Editing a nanobody against the spore protein Tlp

The target is the small, acid-soluble spore protein Tlp from Bacillales: MTNRRPSPDDRSDNVEKLQENVQNTIRNIEKSHDAYEFSTDKEKELLRQKNEKREAAIEGMREEIKDEAEDH

The starting nanobody, numbered sequentially along its chain, is: QVQLQESGGGLVQSGGSLRLSCAASRNSSSIPWMGWYRQAPGNQRELVASIFRDVLTFYVDSVKGRFTISRDIAENTVYLQMNSLNPEDTAVYYCKGMVRERGEFLFYWGKGTQVTVSS

Here is the predicted structure of the unmutated complex.
Amino acid sequence: MTNRRPSPDDRSDNVEKLQENVQNTIRNIEKSHDAYEFSTDKEKELLRQKNEKREAAIEGMREEIKDEAEDH
Amino acid sequence: QVQLQESGGGLVQSGGSLRLSCAASRNSSSIPWMGWYRQAPGNQRELVASIFRDVLTFYVDSVKGRFTISRDIAENTVYLQMNSLNPEDTAVYYCKGMVRERGEFLFYWGKGTQVTVSS
């Protein structure tokens, strides 16, 4: 297996896809907020936990975008 | 509770520019995400651009290359620089903020500011 390093075009697409994934994740947090009003206490706790994971995922994608910009 | 106030709207000629501002109330603690939406007459409100913290931006295709979102973290203010405006950009522009409070995310809307682009 050779040539595993992404090309410059792959890195441009990767940043754009990460930006889209971040916005999609924000949209999912929005949907959970809209559902929150109609949720039981147990359901609210599950949504909170899921949103914590979503926040961590956004932060990881933010770090990946910063790595792509500084790659040498 | 956060209050959002938009400003900078108005009437501009086609090809012109406007800069919108959205200021969050001084009592907000953390607003990790802010976005601009717009609603033209007869249409649903749609996302235009967003920013997570101070660097992670997103734009819809129809405004890429013409609009720039930016943010002043110290002032809790987001900006939308709109260049090369055309009549299809005419809409009420709304600011939306995602605020982190007590382990939860809450969303707030501003009241909107009108942008009108004449031919």

All structures and binding effects described here come from computation rather than measurement.

What does p.Lys96Tyr in the binder's CDR3 do? It is predicted to weaken binding relative to the starting design. Lys96 forms a salt bridge with the target's Glu30, which a neutral tyrosine cannot reproduce. The lost charge is a likely cause, though the mutant cannot be placed reliably on the target. The starting design remains the current lead.

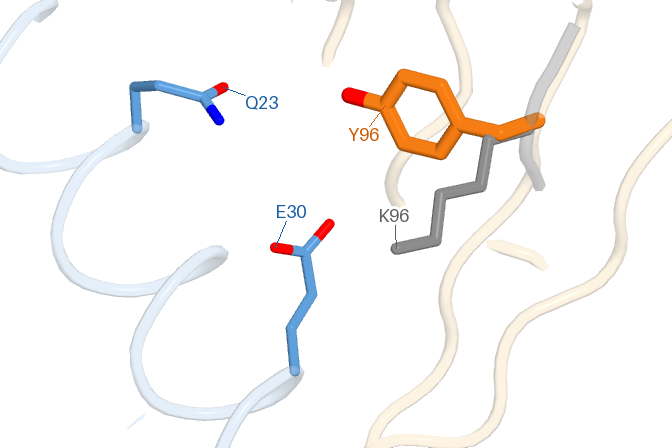
The p.Lys96Tyr mutant laid onto the earlier pose, with the old side chain gray, the new one orange, and target Gln23 and Glu30 blue. Only one of the repeated predictions is pictured each time, with dashes for its possible hydrogen bonds; the text counts only contacts that most of the models share.

How does p.Phe105Gly, also in CDR3, fare? Predicted binding is essentially unchanged, and the edit is not kept. Phe105 rests against target Ile29, Asn51 and Glu55. Glycine gives up that packing but makes a backbone hydrogen bond to target His33, while contacts appear elsewhere with target Glu59 and Arg48. These gains may offset the missing ring.

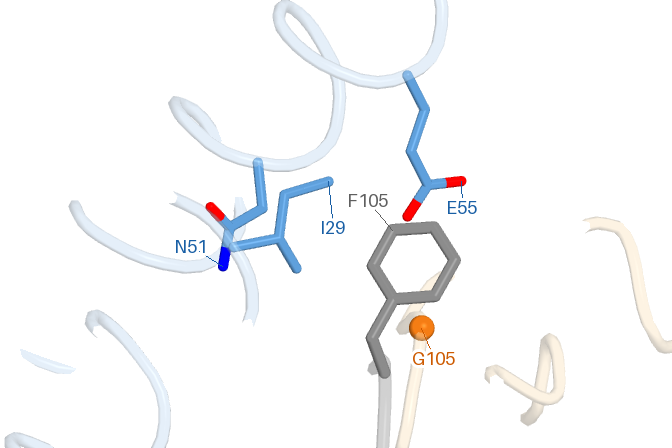
The p.Phe105Gly edit with target Ile29, Asn51 and Glu55.

What follows from p.Trp33Thr in CDR1? Predicted binding is reduced, so tryptophan stays. Trp33 hydrogen-bonds to target Gln23 and lies against target Ile26. Threonine is probably too short to do both jobs, although the mutant's own pose is uncertain.

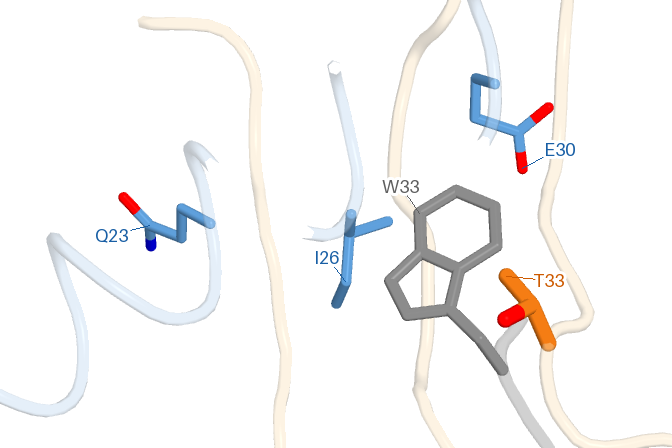
The p.Trp33Thr edit with target Gln23, Ile26 and Glu30.

How does p.Phe105Ser compare with the current lead? Predicted binding is about the same, and the edit is set aside. The ring's packing gives way to hydrogen bonds, with target Glu55 and, through the binder's backbone, with target His33. Polar contacts appear to be a roughly even trade for the ring.

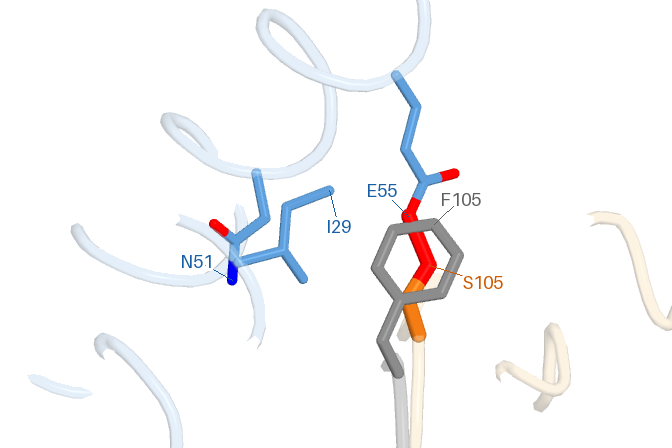
The p.Phe105Ser edit beside target Ile29, Asn51 and Glu55.

What is the effect of p.Phe107Thr in CDR3? It is predicted to weaken binding and is dropped. Phe107 lies across target Ile29, Glu30 and His33, a stretch of helix that a small, polar threonine probably cannot cover. The mutant yields no dependable pose to confirm this.

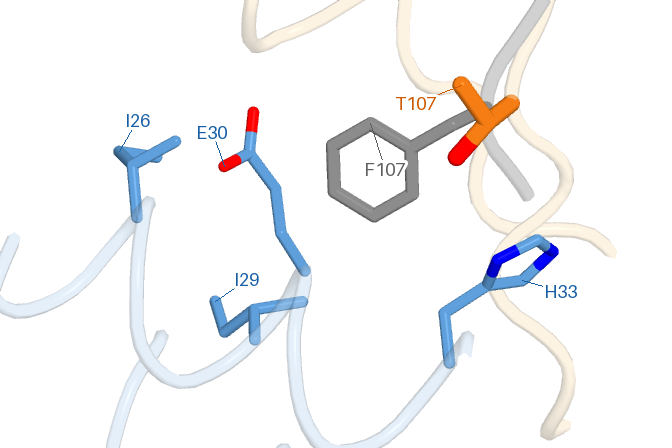
The p.Phe107Thr mutant laid onto the earlier pose, with target Ile26, Ile29, Glu30 and His33.

What happens with p.Phe105Leu? Predicted binding is improved, and this mutant becomes the current lead. Leucine keeps the packing against target Ile29, Asn51 and Glu55 and adds the backbone hydrogen bond to target His33. Glycine and serine make that bond too, so the advantage plausibly lies in having bond and packing together. Elsewhere, binder Phe52 gains contact with target Glu59, and binder Phe107 with target Ile26. Binder Arg53 adds a salt bridge to target Glu55, and its charge no longer crowds that of target Arg62.

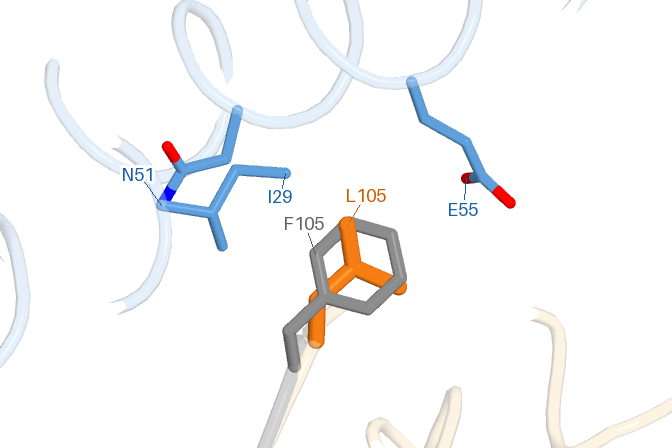
The p.Phe105Leu edit with target Ile29, Asn51 and Glu55.

How does the current lead respond to p.Phe107Trp? Its predicted binding is reduced, so phenylalanine stays. Phe107 now touches target Ile26, Ile29, Glu30 and His33. Tryptophan's larger ring system may not fit that space, though its contacts cannot be modelled with confidence.

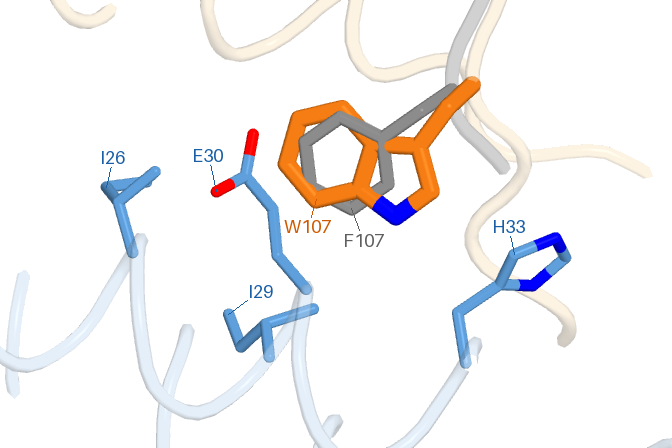
The p.Phe107Trp edit among target Ile26, Ile29, Glu30 and His33.

What does p.Thr57Val in CDR2 do? Predicted binding hardly moves, and the edit is not kept. Threonine and the similarly shaped valine both only graze target Gln19, so the hydroxyl seems to matter little to the interface.

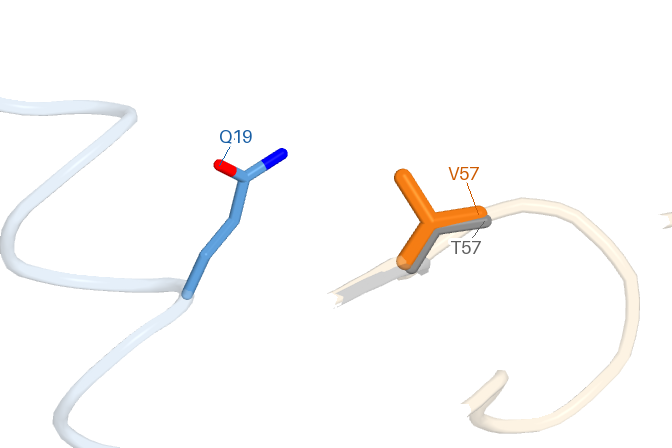
The p.Thr57Val edit near target Gln19.

How does p.Phe107Tyr fare? It is predicted to weaken binding greatly and is discarded. Tyrosine adds just a hydroxyl to the ring that sits against target Ile26, Ile29, Glu30 and His33. That group may clash or be buried without a partner, but there is no trustworthy pose to tell.

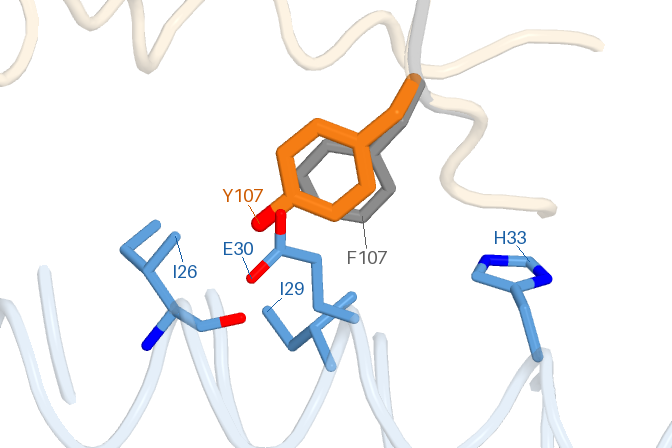
The p.Phe107Tyr mutant laid onto the earlier pose, with target Ile26, Ile29, Glu30 and His33.

What comes of p.Arg100Tyr in CDR3? Predicted binding is sharply reduced, and arginine stays. Arg100 forms a salt bridge with target Glu55. Tyrosine has no positive charge to offer that acid, which may explain the loss, although the mutant's placement is unresolved.

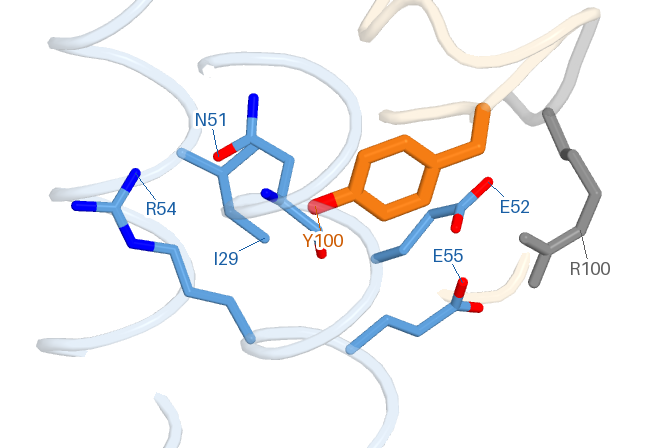
The p.Arg100Tyr mutant laid onto the earlier pose, with target Ile29, Asn51, Glu52, Arg54 and Glu55.

What does p.Arg100Leu do at the same position? It is also predicted to weaken binding greatly and is dropped. Leucine cannot pair with target Glu55, and no reliable pose emerges. With both an aromatic and an aliphatic replacement faring badly, arginine's charge and reach are probably what count.

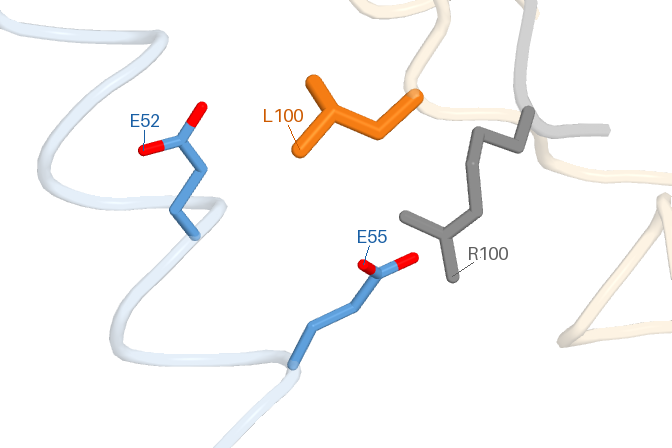
The p.Arg100Leu edit with target Glu52 and Glu55.

How does p.Phe58Tyr in CDR2 compare? Predicted binding is about level, so the current lead stands. Phe58 leans on target Gln19, Glu20 and Gln23. Tyrosine retains the contacts with Glu20 and Gln23, and its hydroxyl gains no hydrogen bond to the target.

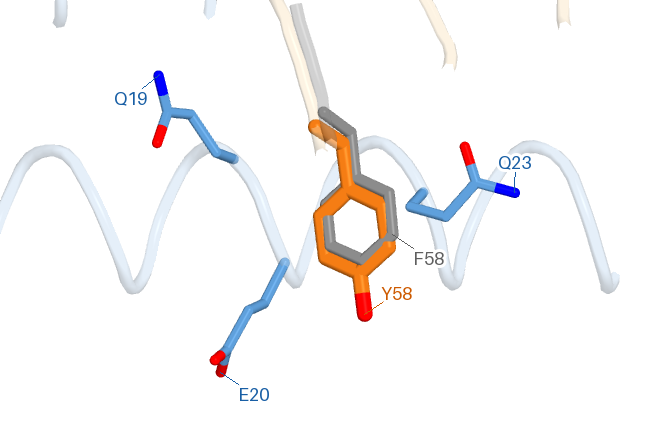
The p.Phe58Tyr edit beside target Gln19, Glu20 and Gln23.

What is the effect of p.Arg53Trp in CDR2? Predicted binding is roughly unchanged, and the edit is left behind. Tryptophan preserves the packing against target Arg62 but loses the salt bridges to target Glu55 and Glu59. The binder shifts: its Phe52 gains target Val22, Met61 and Ile65, while its Trp33, Leu47 and Ser50 lose their contacts with target Gln23. The gains and losses seem to cancel.

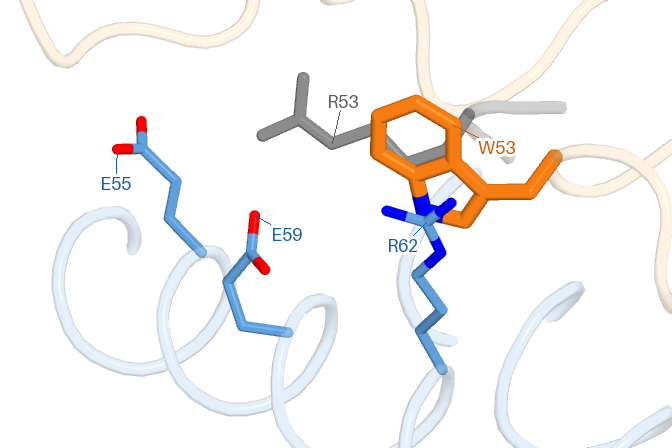
The p.Arg53Trp edit with target Glu55, Glu59 and Arg62.

What happens with p.Phe52Tyr in CDR2? It is predicted to strengthen binding and joins p.Phe105Leu in the current lead. The ring still sits against target Ile58, Glu59 and Arg62, and now also hydrogen-bonds to Glu59. Unlike at binder position 58, the added hydroxyl finds an acceptor, which probably explains the gain.

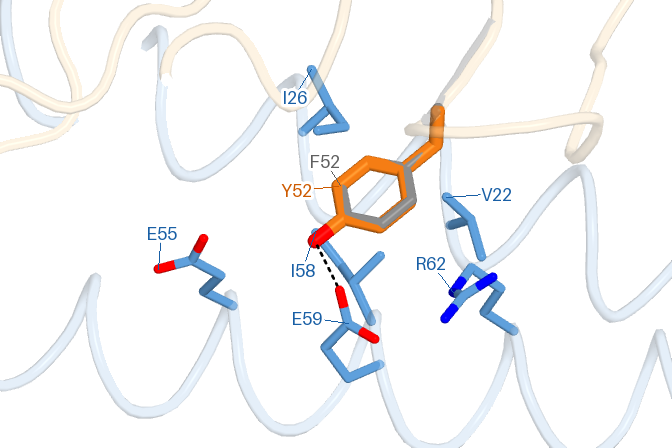
The p.Phe52Tyr edit among target residues including Ile58, Glu59 and Arg62.

How does p.Val55Asp in CDR2 fare? Predicted binding is greatly improved, and the edit is added to the current lead. Valine has no lasting contact with the target, whereas aspartate forms salt bridges with target Arg62 and Lys66. The negative charge appears to engage this basic patch without sacrificing an existing contact.

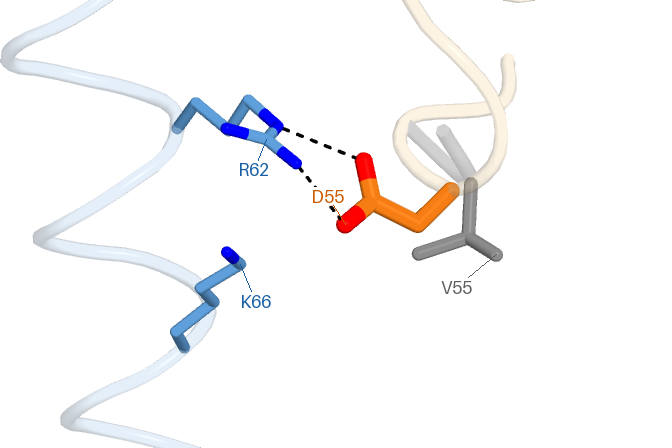
The p.Val55Asp edit with target Arg62 and Lys66.

What does p.Glu104Arg in CDR3 do? It leaves predicted binding much the same and is not kept. Glutamate both hydrogen-bonds to and rests against target Tyr36, while arginine keeps only the packing. Neither that bond nor the sign of the charge seems decisive here.

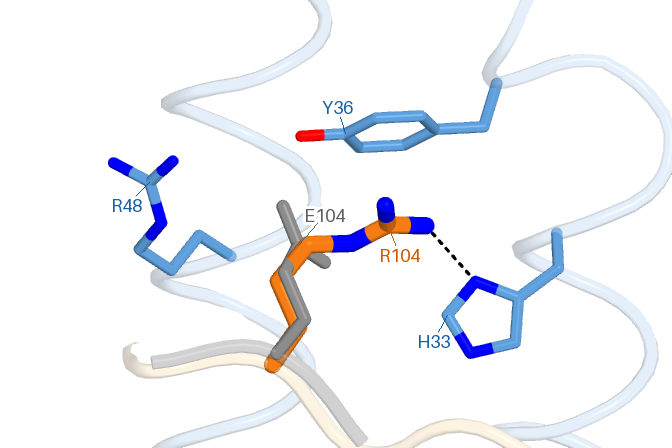
The p.Glu104Arg edit with target His33, Tyr36 and Arg48.

How does p.Phe107Thr fare when made in the current lead as it now stands? Predicted binding is greatly reduced, so the edit is rejected. Where phenylalanine covers target Ile26, Ile29, Glu30 and His33, threonine merely brushes Glu30. Binder Asp55 also loses its salt bridge to target Lys66, and binder Phe58 its contact with target Gln19, suggesting that the ring helps seat the wider interface.

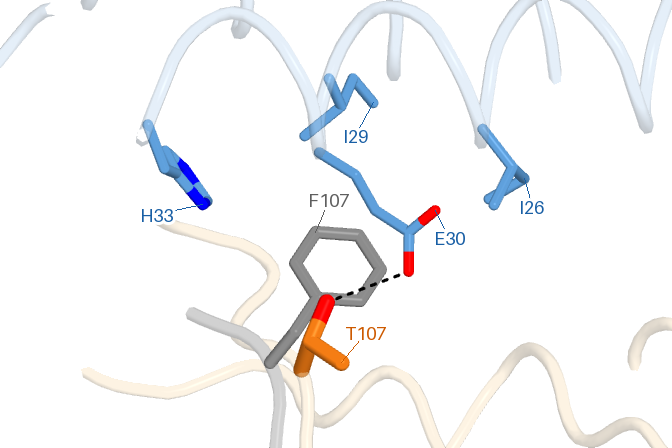
The p.Phe107Thr edit with target Ile26, Ile29, Glu30 and His33.

The best design overall carries p.Phe52Tyr + p.Val55Asp + p.Phe105Leu. Its predicted binding is greatly improved over the start, and its interface is modelled with moderate confidence. Its sequence is: QVQLQESGGGLVQSGGSLRLSCAASRNSSSIPWMGWYRQAPGNQRELVASIYRDDLTFYVDSVKGRFTISRDIAENTVYLQMNSLNPEDTAVYYCKGMVRERGELLFYWGKGTQVTVSS

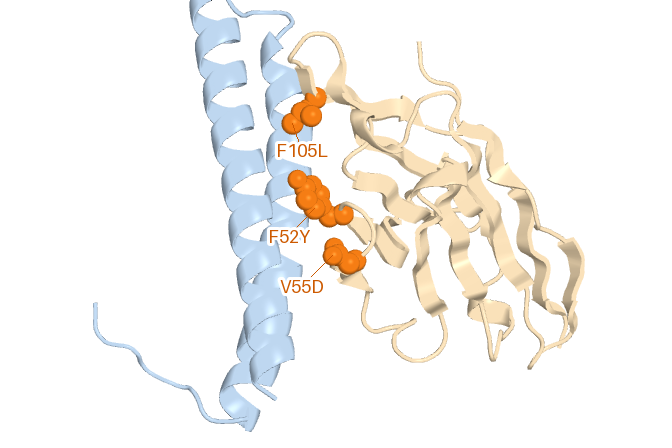
The whole final complex, with the target pale blue, the binder pale orange and side chains that differ from the start as orange spheres.

Against this target, the predictions favor well-fitted hydrophobic side chains accompanied by complementary charges. The target helix bearing Gln23, Ile26, Ile29 and His33 is best served by the binder's Trp33, Phe107 and Leu105, with leucine combining packing and a backbone hydrogen bond. The target's acids call for positive charges or hydrogen-bond donors on the binder: Lys96 for Glu30, Arg100 for Glu55 and Tyr52 for Glu59. The target's basic Arg62 and Lys66 favor an aspartate at binder position 55.

The predictions argue against removing the charge at binder position 96 or 100, shrinking Trp33, or replacing Phe107, even with another aromatic residue. Binder positions 53, 57, 58 and 104 tolerate the edits tried, but those edits bring no clear gain in predicted binding.